# Minibinder design against a bacterial nucleotidyltransferase family protein

The target was a bacterial protein of the nucleotidyltransferase family, possibly a single domain of it. The site spanned a helical stretch, neighbouring strands and an asparagine-rich loop. All structures and binding outcomes described here were computed, and none was measured.

Target sequence: MKTLDPLLRQRLEALKSRYLSEGFVLVGVFGSVARGDDTPDSDIDLLYQVVEPFFQKHGGFDAFVRLEEIKHELTAALRREVDLAPCNNNNRILREEIERDLIHV

Starting binder, 94 residues: SRKKALILMIKLIKRIKNGDKDVDVDYLIIFLYFVDELKNDDEMLSKLSDEQLEIFKELVKEAKEVESIDEIYDMQQKNADEIIDILETLKENQ

This is the structural model for those sequences.
Amino acid sequence: MKTLDPLLRQRLEALKSRYLSEGFVLVGVFGSVARGDDTPDSDIDLLYQVVEPFFQKHGGFDAFVRLEEIKHELTAALRREVDLAPCNNNNRILREEIERDLIHV
Amino acid sequence: SRKKALILMIKLIKRIKNGDKDVDVDYLIIFLYFVDELKNDDEMLSKLSDEQLEIFKELVKEAKEVESIDEIYDMQQKNADEIIDILETLKENQ
């Protein structure tokens, strides 16, 4: 059974709590980090969901900027490159990888 | 800022114009919220020419009719040059 490094899980759970109120939901980790075969150079693959409160709080103009800001803030906080995938993605290969590997946070 | 948002939107539409299918779905959806927000922003709309405003009104109609992610993408790709023109005008007036 594969599990996340406890320190990484703790950091991700704190980050999830940080953005929840504005409608950005960090769902989990997938890819090499979730499988346990990552290296120090590996990107962290994160699954996220943006929900209606996000758009109500930010509008169309600010939502563009805020989503980019959140992506950069996650990279800075985790000190590794972050690849974000939305839950509603259109990539079949990506969806299959997520279904296979996802560890919820 | 509004100017930064407009710059990002222009980059998005240019990618769509060029057939880039890797565009994040959330940004496609955010564009629809932007159109809905802009249609009620008289100050921003006043910066558009009469021709640009007519084009924007048609975009609003099309935005209400899309029913899938593919249709949202196709709408933005079909209208890319007009959208970029409108966004550039709005950007230069920020």

On the target, the helical stretch presented Phe55, Phe61, Phe64, Val65 and Leu67 between acidic Glu52 and Glu68. The strands contributed Tyr48, Val50 and Pro86, and the loop ran from Asn88 to Asn91. The binder initially engaged this surface mainly through its first two helices. Each step applied swaps to the parent sequence, meaning the best design up to that point.

Step 1. Grafting V25S+D26N onto the starting binder greatly improved its predicted grip on the target. Binder Val25 had only rested against target Asn88, whereas serine also hydrogen-bonded to its backbone. Binder Asn26 preserved the aspartate's hydrogen bond to target Tyr48 and added one to Asn88. Small, neutral polar groups appeared to suit this loop, and the gain came despite binder Asp24 losing its salt bridge to target Lys71. Both swaps entered the parent sequence.

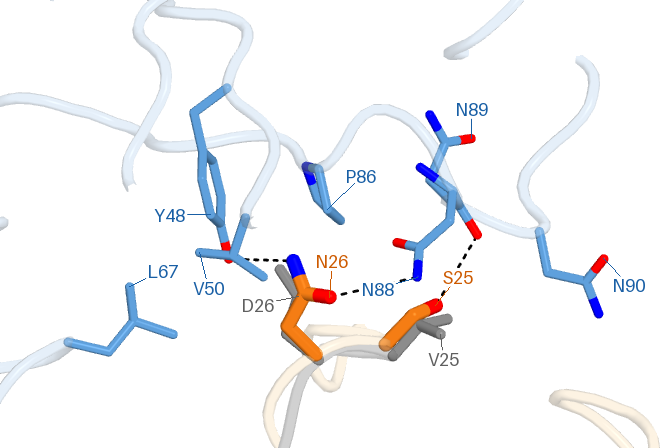
V25S and D26N near target Tyr48, Val50 and Asn88, with old side chains in gray, new ones in orange and target residues in blue. These views use one predicted model apiece and draw its polar contacts as dashes; the text goes by what most predictions agree on, which may be fewer bonds.

Step 2. Upon Y33A+M44K, the complex was predicted to form much less readily. Binder Tyr33 had lain against target Phe55 and hydrogen-bonded to Glu52, while alanine merely grazed Gly60. Binder Lys44 still met target Phe61, as methionine had. Losing the tyrosine's reach was the likelier cause, although the swaps were not separated. Neither was kept.

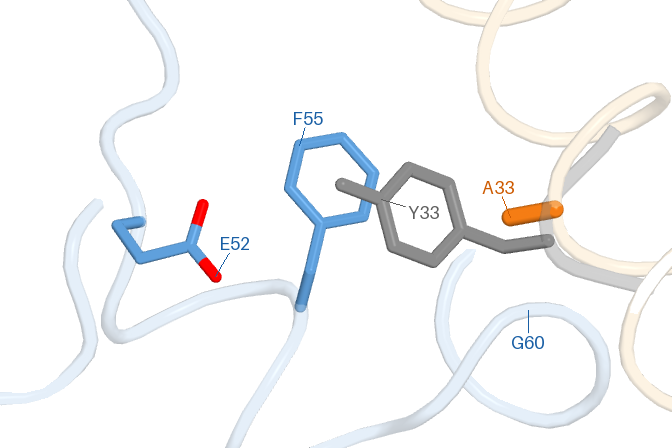
Y33A with target Glu52, Phe55 and Gly60.

Step 3. Introducing L8S+L12R into the binder lowered its predicted affinity. Binder Leu8 had covered target Val65 and Glu68, but serine touched only Phe64. Arg12 retained the leucine's contact with target Phe64 and gained a salt bridge to Glu68. That bridge apparently did not compensate for putting two polar residues on a hydrophobic patch. The parent sequence stood.

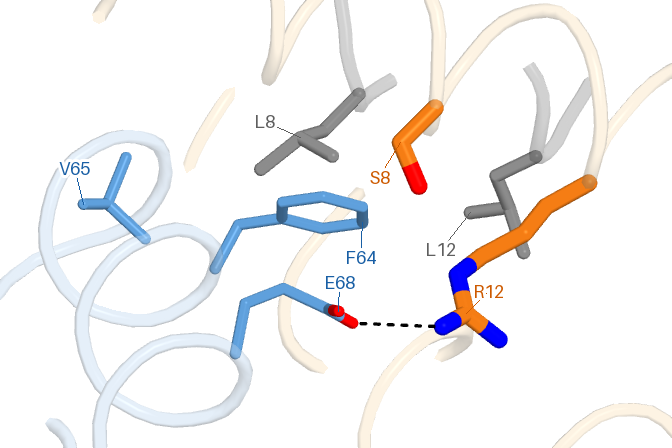
L8S and L12R with target Phe64, Val65 and Glu68.

Step 4. For the L8F+D24I variant, predicted affinity fell sharply relative to the parent sequence. No reliable bound arrangement emerged, so the new contacts could not be read. Isoleucine could not have made binder Asp24's hydrogen bond to target Tyr48, and phenylalanine may have crowded Leu8's place against target Val65 and Glu68. The pair was dropped.

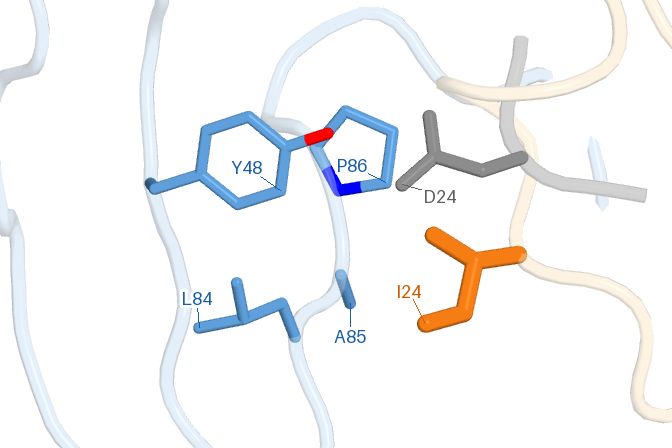
D24I with target Tyr48, Leu84 and Pro86.

Step 5. R2K+L12G weakened predicted binding. Binder Lys2 lay against target Phe61 just as arginine had, but Gly12 had no side chain to replace the leucine on target Phe64. Glycine also tends to destabilize helices, making it the more plausible cause. The variant was set aside.

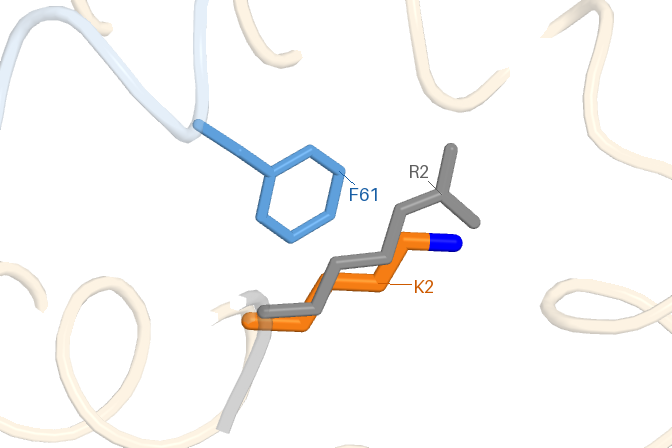
R2K beside target Phe61.

Step 6. Grafting Y27I+F34L onto the parent sequence greatly loosened its predicted grip. Binder Tyr27 had spanned target Phe64, Leu67 and Glu68, hydrogen-bonding to the last, and binder Phe34 had covered target Gly60 and Phe61. The variant could not be placed on the target with confidence. Isoleucine lacks both the tyrosine's length and its hydroxyl, which may have mattered. Neither swap was retained.

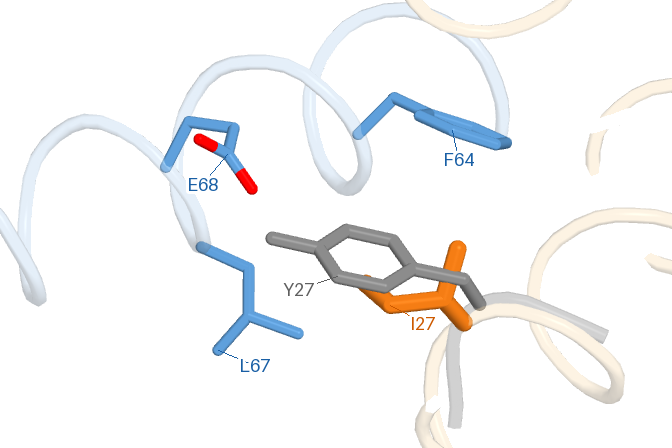
Y27I, laid onto the parent's pose, with target Phe64, Leu67 and Glu68.

Step 7. Upon S25E+Y33F, the modelled complex formed less readily. The longer binder Glu25 left target Asn88 to lie against Asn89 and bond to the backbone of Asn90. Binder Phe33 stayed on target Phe55 but had no hydroxyl for Glu52. Either altered polar contact could have explained the decline, and the parent sequence was unchanged.

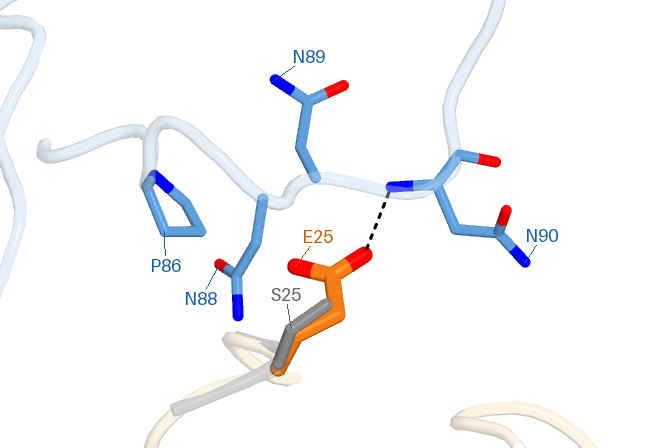
S25E with target Pro86, Asn88, Asn89 and Asn90.

Step 8. Introducing R2K+N26M+F34S+I69L raised the binder's predicted affinity. Met26 traded the asparagine's hydrogen bonds for packing across target Tyr48, Val50, Leu67 and Pro86, a largely nonpolar surface suited to a flexible hydrophobic chain. Binder Ser34 stayed against target Gly60 and Phe61 and added a hydrogen bond to the Gly60 backbone, while binder Leu38 came onto Phe61. In the binder's fifth helix, Leu69 settled against target Asn88, Asn89 and Asn90, a loop that isoleucine had only brushed. Binder Lys2 made no lasting contact. No swap could be credited alone, and all four were carried forward.

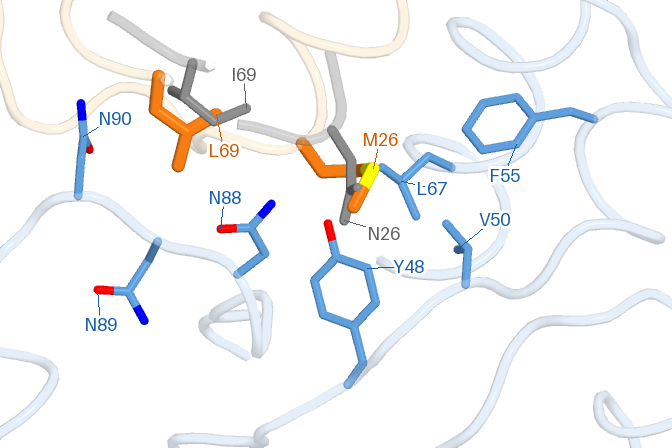
N26M and I69L with target Tyr48, Val50, Leu67 and Asn88 to Asn90.

Step 9. For the K4M+D24N variant, predicted affinity dropped steeply. Binder Met4 met target Val65 as lysine had. Asn24, however, lost the aspartate's hydrogen bond to target Tyr48 and hardly reached Tyr48 or Pro86. Binder Leu8 and Tyr27 also stopped packing against target Glu68. Together with step 4, this suggested that position 24 needed its carboxylate, since even a similarly sized amide did not hold the contact. Both swaps were discarded.

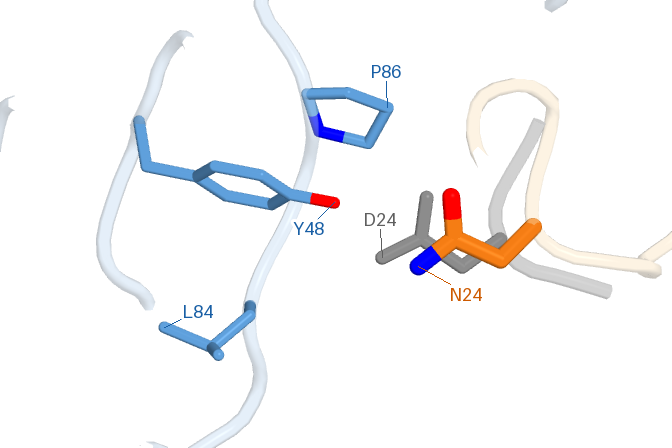
D24N with target Tyr48, Leu84 and Pro86.

Step 10. A5Y+L6A+Y33M+E37I greatly weakened predicted binding. Binder Tyr5 extended the alanine's contact from target Phe61 to Phe64, but Ala6 fell away from Phe61. Binder Met33 remained on target Phe55. Ile37 still touched target Phe61 but gave up the glutamate's hydrogen bonds to the backbone of Gly60 and Phe61. Backbone amides near the start of a helix are good partners for a carboxylate, so this loss was a plausible contributor. The parent sequence stayed.

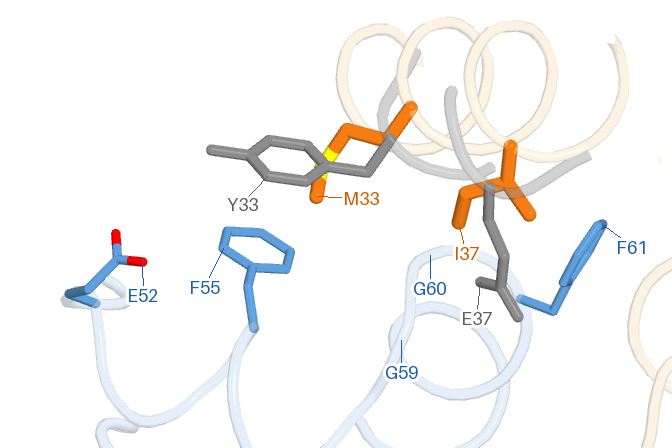
E37I and Y33M with target Glu52, Phe55, Gly60 and Phe61.

Step 11. Grafting F31W+M44E onto the parent sequence loosened its modelled grip. Binder Phe31 had packed against target Phe64, which the larger tryptophan scarcely reached, and binder Leu8 lost that contact too. Glu44 gave up the methionine's already marginal touch on target Phe61. The indole may have fitted poorly among the side chains surrounding Phe64. Neither swap was adopted.

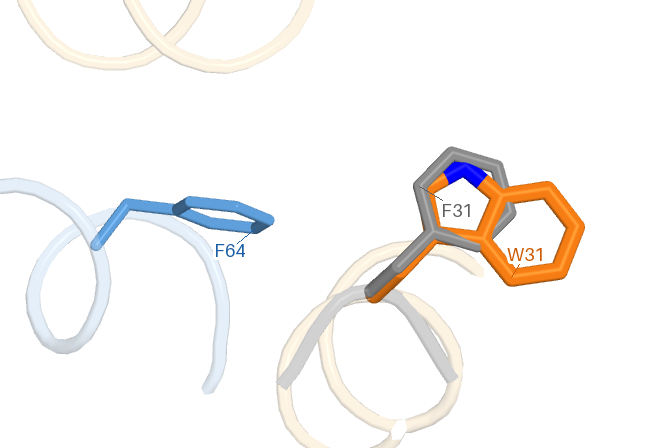
F31W beside target Phe64.

Step 12. Upon F31L+L69M, the complex was expected to form less readily. Binder Leu31 made no steady contact with target Phe64, and Met69 kept only Asn90 of the target loop residues that leucine had covered. With both a larger and a smaller residue losing contact at position 31, phenylalanine seemed the best fit of those tried. The pair was not kept.

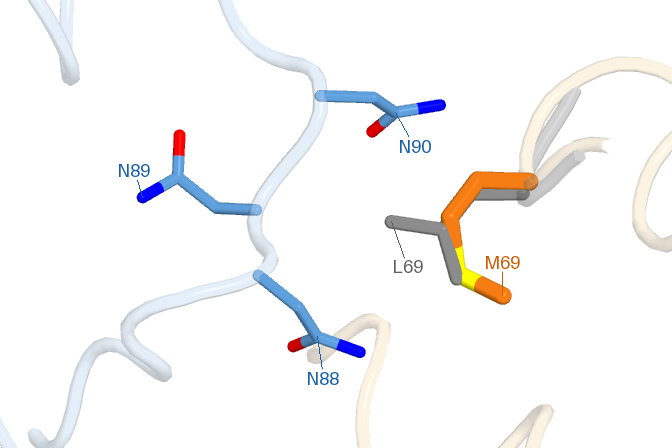
L69M with target Asn88, Asn89 and Asn90.

Step 13. Introducing L12F+Y33R increased the binder's predicted affinity. Phe12 took over the leucine's contact with target Phe64, offering a broader, aromatic surface. In this parent, binder Tyr33 had only packed against target Phe55, without its earlier bond to Glu52. Arginine maintained the packing and formed a salt bridge to Glu52, its long chain and charged tip plausibly serving both neighbours. The two swaps joined the parent sequence, their separate shares unknown.

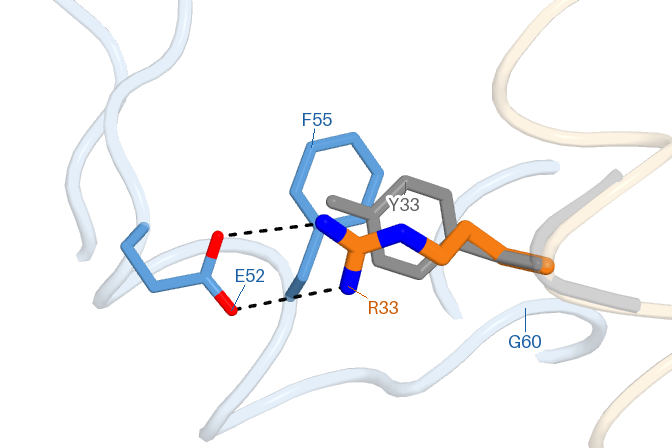
Y33R with target Glu52, Phe55 and Gly60.

Step 14. For the Y27H+R33H variant, computed affinity fell. Binder His27 kept target Phe64 but lost the tyrosine's contacts with Leu67 and Glu68, including the hydrogen bond. His33 kept target Phe55 but lost the salt bridge to Glu52. Histidine, shorter and mostly uncharged, seemed unable to reach either glutamate. The parent sequence was retained.

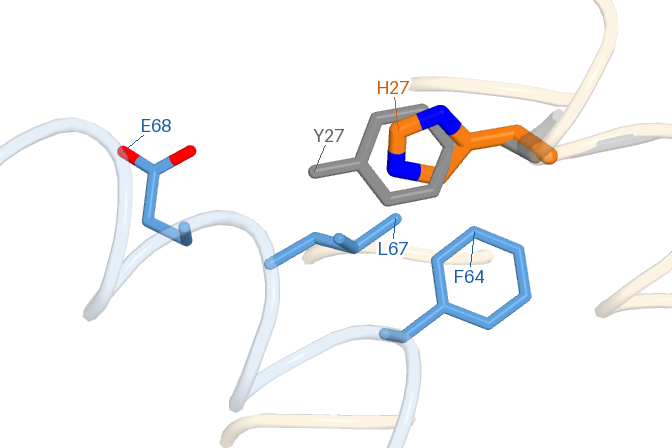
Y27H with target Phe64, Leu67 and Glu68.

Step 15. L8M+L38A weakened computed binding. Binder Met8 reproduced the leucine's contacts with target Phe64, Val65 and Glu68, but Ala38 no longer reached Phe61. Binder Ser34 and Glu37 also lost their hydrogen bonds to the Phe61 backbone, suggesting that Leu38 had helped seat this part of the second helix. The variant was dropped.

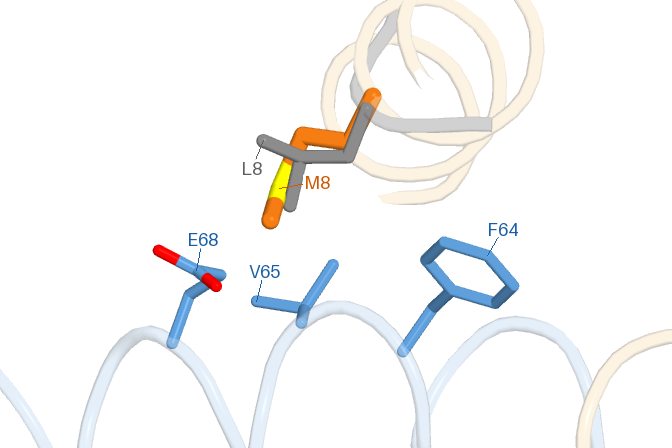
L8M with target Phe64, Val65 and Glu68.

Step 16. Grafting A5P+L8Q onto the parent sequence left its predicted grip about the same. Binder Pro5 added target Val65 to the alanine's contact with Phe61, and binder Lys2 gained a salt bridge to target Asp62. Gln8 only skimmed target Phe64 and Val65, where leucine had packed. Gains and losses may have cancelled, and the swaps were not carried forward.

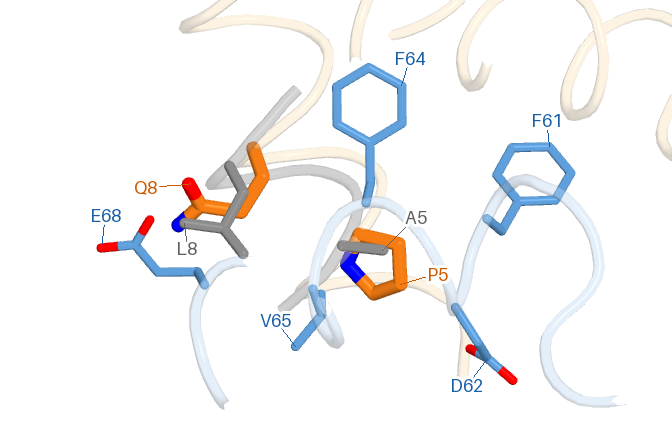
A5P and L8Q with target Phe61, Asp62, Phe64, Val65 and Glu68.

The best design overall came from step 13 and carried R2K+L12F+V25S+D26M+Y33R+F34S+I69L relative to the start. It was predicted to bind far better than the starting binder, with a confidently modelled interface.

Final binder: SKKKALILMIKFIKRIKNGDKDVDSMYLIIFLRSVDELKNDDEMLSKLSDEQLEIFKELVKEAKEVESLDEIYDMQQKNADEIIDILETLKENQ

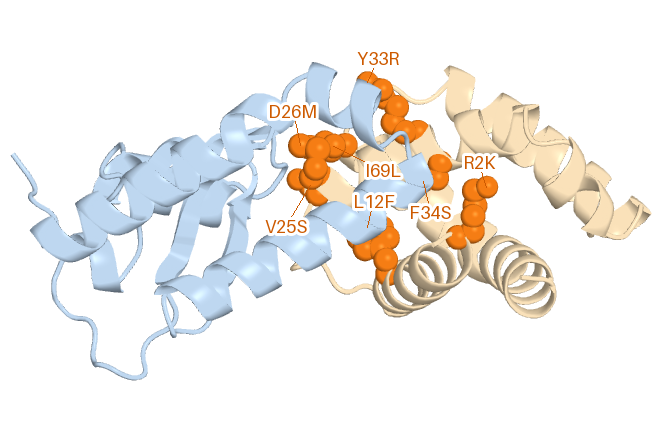
The final complex, with the target in pale blue, the binder in pale orange and side chains that differ from the start as orange spheres.

Although swaps were never tested singly, the predictions favored hydrophobic cover for target Phe61, Phe64 and Val65, supplied by binder Leu8, Met9, Phe12, Ile30, Phe31 and Leu38. They also favored long side chains that could both pack and reach a glutamate: binder Tyr27 for target Glu68, and Arg33 for target Phe55 and Glu52. At the target's strands, the preference was for binder Asp24 bonded to Tyr48, beside a flexible, nonpolar Met26. Binder Ser25 and Leu69 suited the asparagine loop, while Ser34 and Glu37 provided polar partners for the target backbone at Gly60 and Phe61.

The predictions argued against replacing binder Asp24, Tyr27, Phe31 or Glu37, putting glycine or arginine at position 12, shortening Leu38, or leaving position 33 unable to reach target Glu52.